The target is a DUF2188 domain-containing protein from an unclassified Sphingomonas, possibly just one domain of it.

Target sequence: MGQALYYVVSDDGRWKVRHSGADYPYLTRPMALSAAIDAAHSSGSRGHEAEVLVQDEGGAWHTEWAYGRDPYPPED

Starting antibody Fv, with VH and VL each numbered sequentially: VH: EVQLVESGGGLVQPGGSLRLSCAASGYTFSDYKINWVRQAPGKGLEWMGWINTDTGTPIYADSVKGRFTFSLDTSKSTAYLQMNSLRAEDTAVYYCARGDFGLYLSYWGQGTLVTVSS VL: DIQMTQSPSSLSASVGDRVTITCKASQNIKMLLAWYQQKPGKAPKALIYSANTLQSGVPYRFSGSGSGTDFTLTISSLQPEDFATYYCQQLFSVPRTFGQGTKVEIK

Every structure and outcome here is a computed prediction, and none comes from an assay.

We begin with VL Lys30Leu + Leu91Lys, which on this prediction would make binding far weaker. VL Lys30, in CDR-L1, forms a salt bridge with the target's Glu51, and the backbone of VL Leu91, in CDR-L3, hydrogen-bonds to the target's Trp61. The variant has no reliable pose. Removing one charge or introducing the other could be responsible, and the starting antibody remains our incumbent, the best so far.

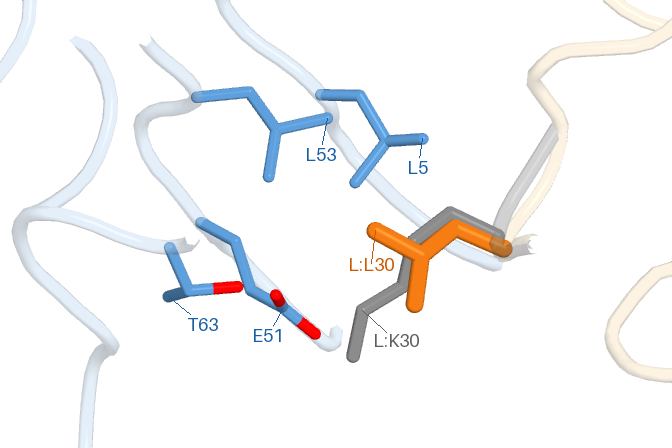
VL Lys30Leu, laid onto the earlier pose near target Leu5, Glu51, Leu53 and Thr63, with the old side chain gray, the new one orange and target residues blue. In every panel, a dashed line is a polar contact in that particular model; the text follows the consensus of the predictions, so the two can differ.

The VL Thr53Ile + Phe92Met change seems to help predicted binding, and this design becomes the incumbent. In CDR-L2, threonine only grazes the target's Gly21, whereas the more hydrophobic isoleucine rests against its Ser20. In CDR-L3, methionine keeps phenylalanine's packing and backbone-to-backbone hydrogen bond with target Trp61. VH Asp100 also gains a salt bridge with target Arg18. Either replacement could account for the gain.

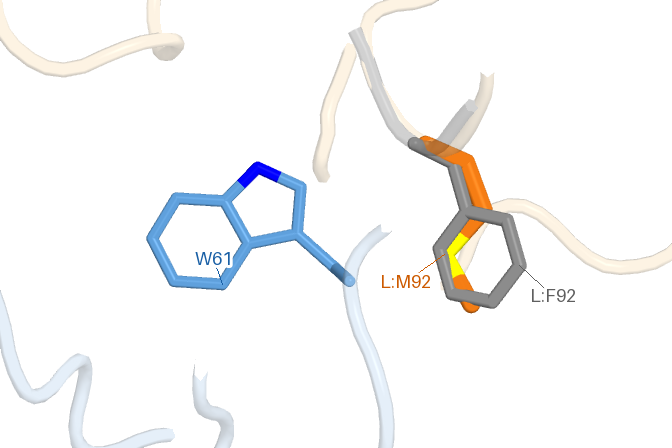
VL Phe92Met beside target Trp61.

Predicted binding improves after VL Leu32Ile, so we carry that forward too. Both side chains sit in CDR-L1 against the target's Tyr7 and Trp61. Isoleucine branches closer to the backbone and may fit these rings better, but the contacts do not explain the gain. A few actually disappear, including the hydrogen bond from VL Leu91.

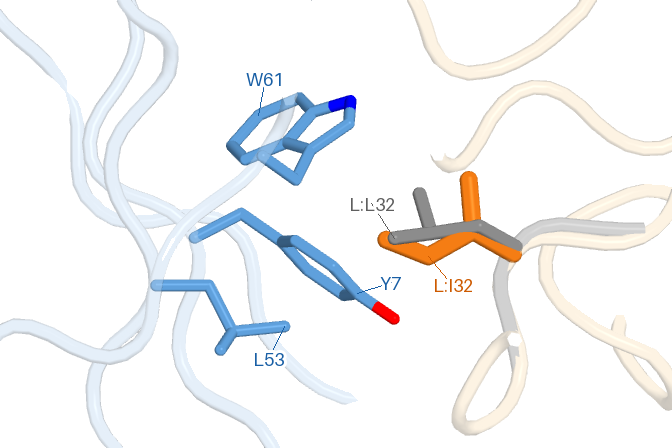
VL Leu32Ile with target Tyr7, Leu53 and Trp61.

With VH Thr53Ala + Phe101Thr, modelled binding would be little different, and the incumbent stays. VH position 53, in CDR-H2, has no lasting contact either way. In CDR-H3, Phe101 lies across the target's Val9, Ser10, Asp11 and Arg18. Threonine covers less but hydrogen-bonds to that arginine and keeps the backbone bond to target Gln55, plausibly an even trade.

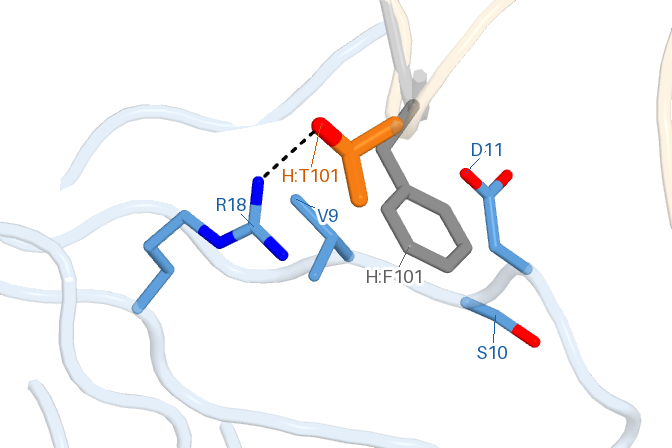
VH Phe101Thr with target Val9, Ser10, Asp11 and Arg18.

The VH Phe101Leu + Gly102Pro change seems to hurt badly in the model, leaving no dependable pose. In the incumbent, the backbones of these CDR-H3 neighbours hydrogen-bond to the target's Gln55 and Trp61. Proline restricts the backbone and has no amide hydrogen, so it is the natural suspect, although leucine may contribute.

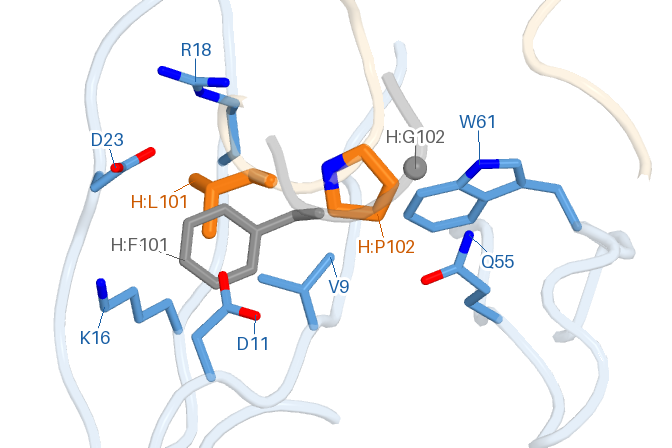
VH Phe101Leu + Gly102Pro among target Val9, Asp11, Lys16, Arg18, Asp23, Gln55 and Trp61.

Computed binding deteriorates sharply after VL Arg96Ile. This CDR-L3 arginine hydrogen-bonds to the backbone of the target's Gly59. Isoleucine, short and nonpolar, makes no lasting contact, and VH Phe101 loses its bond to target Gln55 as well. The arginine probably helps hold both loops against the target.

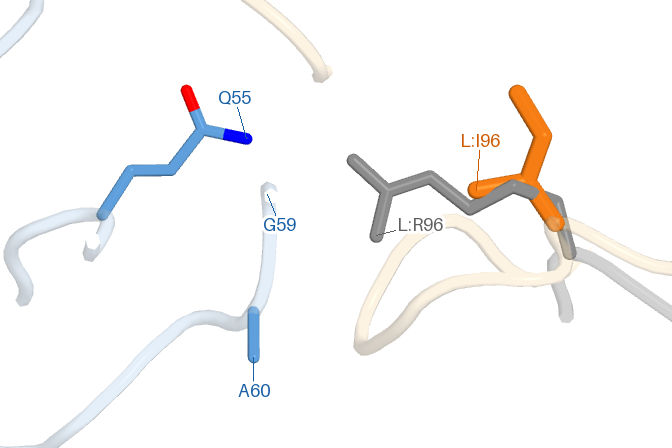
VL Arg96Ile with target Gln55, Gly59 and Ala60.

On this prediction, VH Gly102Ser + VL Ser93Pro would make binding much weaker. VH Gly102 bonds to the target's Trp61, while VL Ser93, in CDR-L3, just brushes its Ala60. No trustworthy pose emerges. Serine may crowd the interface, or proline may distort the loop beside VL Met92.

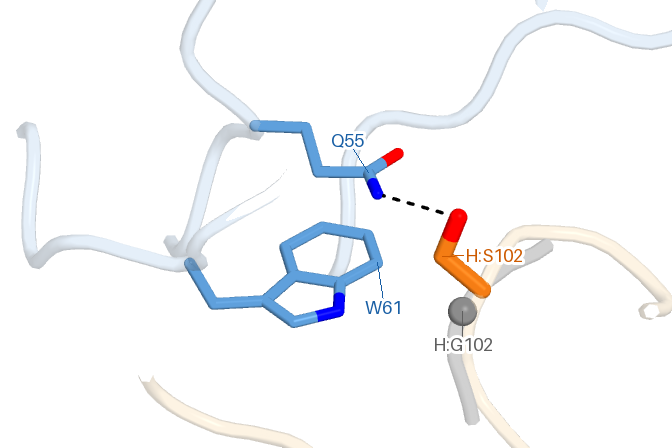
VH Gly102Ser with target Gln55 and Trp61.

The VL Met31Gln + Val94Gln change seems to hurt predicted binding. In CDR-L1, glutamine still lies against the target's Leu5, though it is a more polar partner than methionine. In CDR-L3, valine's packing against target Gly59 gives way to a hydrogen bond to the backbone of Gly58. Meanwhile, CDR-H3 loses its salt bridge to target Arg18 and its bond to Gln55. A new hydrogen bond need not repay what shifts elsewhere.

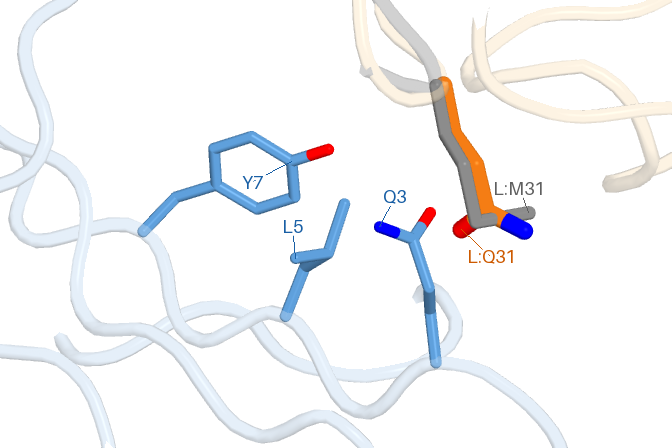
VL Met31Gln with target Gln3, Leu5 and Tyr7.

Modelled binding falls steeply after VH Gly102Asp + VL Val94Ile. Aspartate hydrogen-bonds to the target's Gln55, but the backbone bond to Trp61 is gone. Isoleucine hardly reaches target Gly58, and VH Trp50 loses its hold on Gly58 and Gly59. The added bulk at either position may push the surfaces apart.

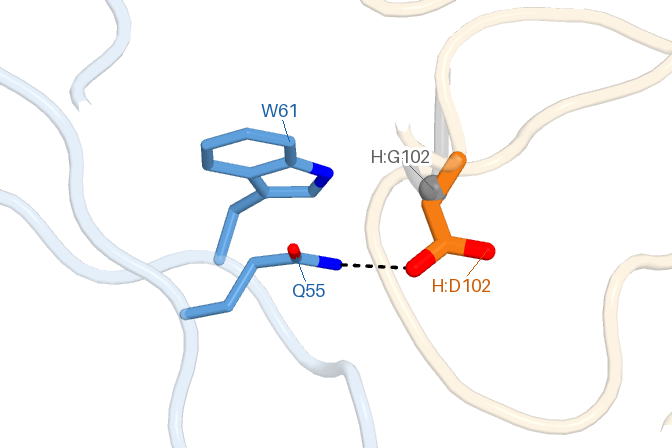
VH Gly102Asp with target Gln55 and Trp61.

VH Ser106Gly would make binding weaker, according to the model. Neither residue makes steady contact from this CDR-H3 position, and VH Phe101 even gains a contact with target Lys16. The contacts offer no explanation; perhaps glycine loosens the loop.

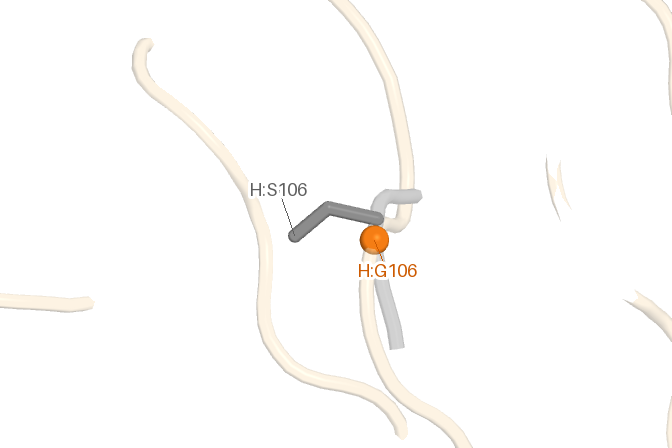
VH Ser106Gly, with no target residue close enough to draw.

The VL Ile32Leu + Met92Phe change seems to hurt predicted binding greatly. It restores two starting residues, which touch the same target residues as before: Tyr7 and Trp61 from VL 32, and Trp61 from VL 92. Yet VH contacts with target Ser10, Arg18 and Gly58 are lost. This suggests that side-chain shape around Trp61 affects how the whole antibody sits.

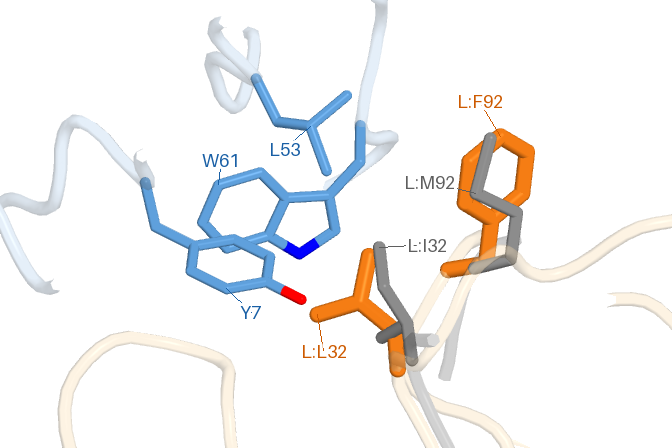
VL Ile32Leu + Met92Phe with target Tyr7, Leu53 and Trp61.

Predicted binding drops heavily after VH Tyr32Asn + VL Tyr49Pro, with no reliable pose. The CDR-H1 tyrosine only skims the target's Asp11, and the VL framework tyrosine its Gly21. Such light contacts hardly explain the drop, so I suspect a structural cost, perhaps from proline in the framework.

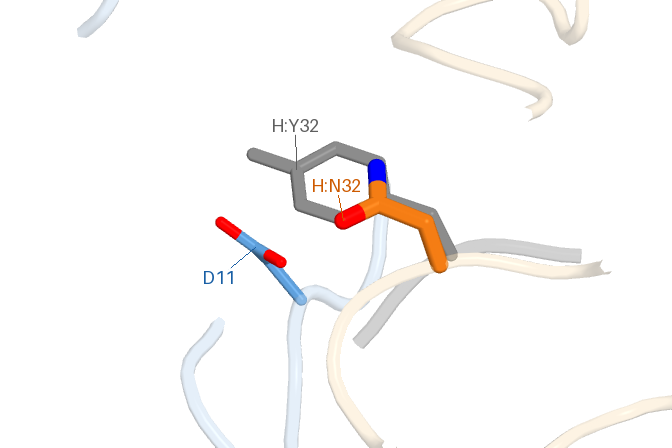
VH Tyr32Asn near target Asp11.

On this prediction, VH Phe101Thr alone would leave binding about the same, and it is not adopted. Threonine gives up the contact with target Ser10, but hydrogen-bonds to Arg18 and, through its backbone, to Asp11 and Gln55. One unfavourable pairing replaces another, as target Asp11 now lies near VH Asp100 instead of VH Asp31. The aromatic ring appears dispensable.

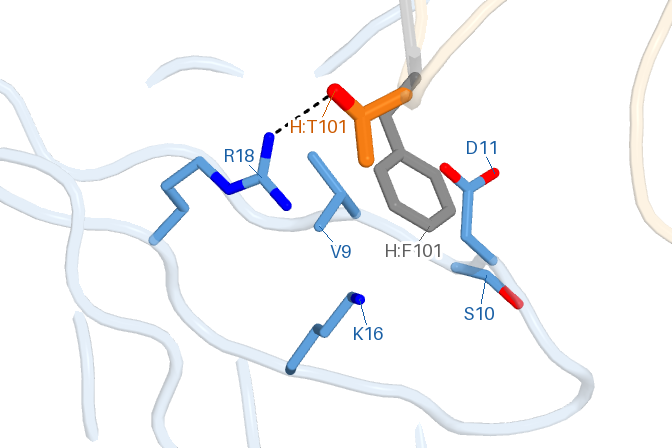
VH Phe101Thr with target Val9, Ser10, Asp11, Lys16 and Arg18.

The VH Trp50Thr + VL Met31Leu change seems to hurt in the model. The CDR-H2 tryptophan covers the target's Gly58 and Gly59, whose exposed backbone suits a broad ring. Threonine loses that contact, although VH Ile59 picks up Gly58. Leucine keeps methionine's contact with target Leu5, so the missing ring is the likelier cause.

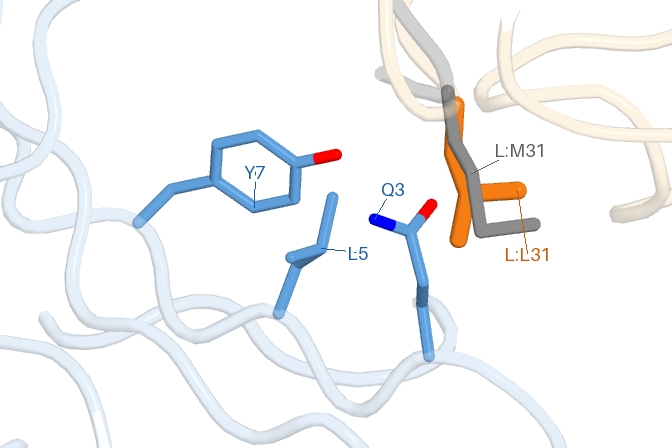
VL Met31Leu with target Gln3, Leu5 and Tyr7.

Computed binding deteriorates severely after VH Trp50Tyr + Leu103Ile. In the incumbent, VH Trp50 covers the target's two glycines, and Leu103, in CDR-H3, nestles against its Tyr7 and Trp61. Both replacements look conservative, yet no convincing pose remains. At least one of these sites appears to need a precise shape.

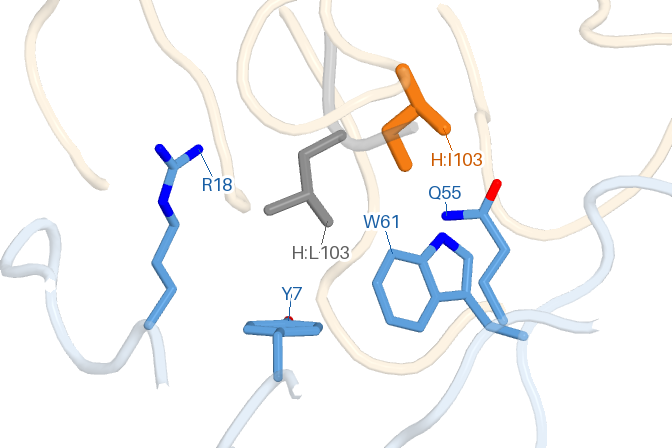
VH Leu103Ile, laid onto the earlier pose with target Tyr7, Arg18, Gln55 and Trp61.

VH Asp31Ser would make little difference to predicted binding, so the incumbent stands. This CDR-H1 aspartate touches the target's Asp12 and hydrogen-bonds to its backbone, but sits close to the negative charges of both Asp11 and Asp12. Serine bonds to Asp11 instead. Relief from repulsion may just offset the lost contacts.

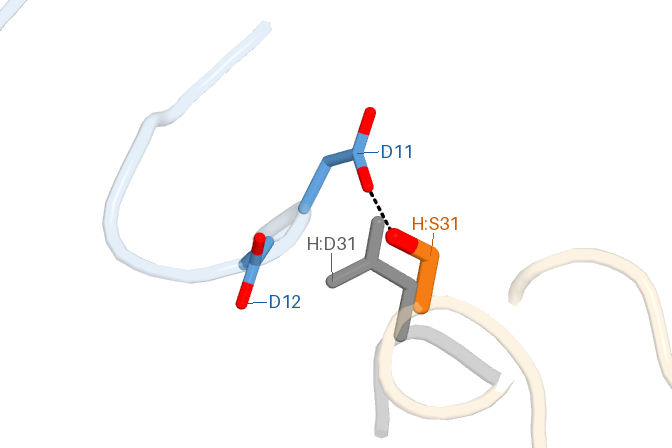
VH Asp31Ser with target Asp11 and Asp12.

The VH Gly102Ile change seems to hurt severely in the model. Where glycine bonded to the target's Trp61, isoleucine yields no dependable pose. This replacement stands alone, and proline, serine and aspartate all appeared in much poorer designs. I infer that the position lacks room for a side chain, or needs glycine's backbone freedom.

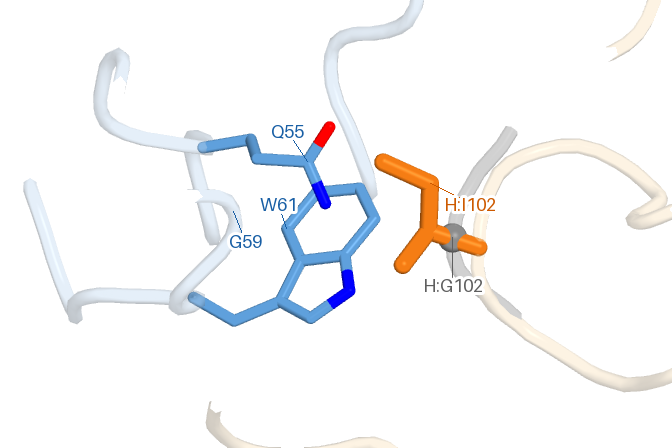
VH Gly102Ile with target Gln55, Gly59 and Trp61.

Predicted binding improves after VH Asp31Ser + Phe101Thr, making this the incumbent, although neither replacement helped alone. Serine rests against the target's Asp12 without aspartate's repulsion, and threonine hydrogen-bonds to Arg18 while keeping the backbone bond to Gln55. VH Tyr32 now hydrogen-bonds to target Asp11 and the backbone of Asp12. Less charge and less bulk together may let CDR-H1 settle against this acidic turn.

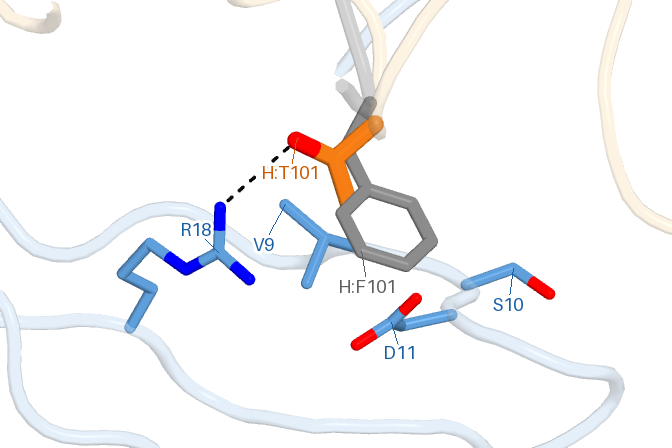
VH Phe101Thr with target Val9, Ser10, Asp11 and Arg18.

That design is the best overall, with a confidently modelled interface and far better predicted binding than the start. It carries VH Asp31Ser + Phe101Thr and VL Leu32Ile + Thr53Ile + Phe92Met.

Final sequence: VH: EVQLVESGGGLVQPGGSLRLSCAASGYTFSSYKINWVRQAPGKGLEWMGWINTDTGTPIYADSVKGRFTFSLDTSKSTAYLQMNSLRAEDTAVYYCARGDTGLYLSYWGQGTLVTVSS VL: DIQMTQSPSSLSASVGDRVTITCKASQNIKMILAWYQQKPGKAPKALIYSANILQSGVPYRFSGSGSGTDFTLTISSLQPEDFATYYCQQLMSVPRTFGQGTKVEIK

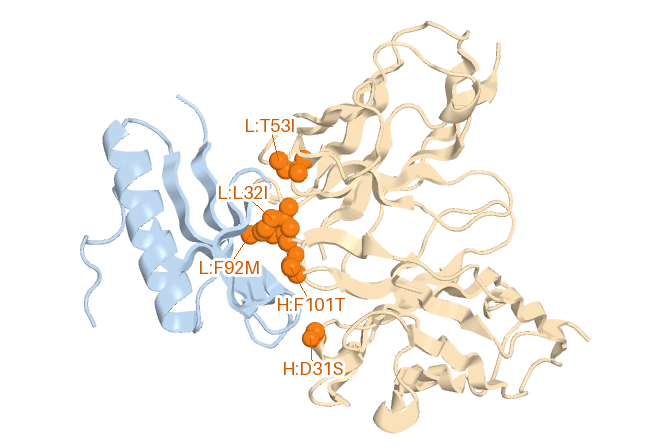
The final complex, with the target pale blue, the binder pale orange and side chains that differ from the start shown as orange spheres.

So what does this target want? The predictions favor closely fitted aliphatic side chains around its Tyr7 and Trp61: isoleucine at VL 32, methionine at VL 92 and leucine at VH 103. They favor backbone hydrogen bonds to Trp61 and Gln55, with glycine at VH 102. The target's Gly58 and Gly59 are best met by VH Trp50, VL Val94 and the hydrogen-bonding VL Arg96. At the edges, the best design keeps VL Lys30 opposite target Glu51, VL Met31 against Leu5, and VL Ile53 against Ser20 and Gly21, though none was tested alone.

Around the target's Asp11, Asp12 and Arg18, the predictions favor neutral hydroxyl side chains, with VH Ser31 and Thr101 introduced together beside Tyr32. They argue against a side chain at VH 102, a nonpolar residue at VL 96 and glycine at VH 106, and, less certainly, against prolines in or beside the binding loops.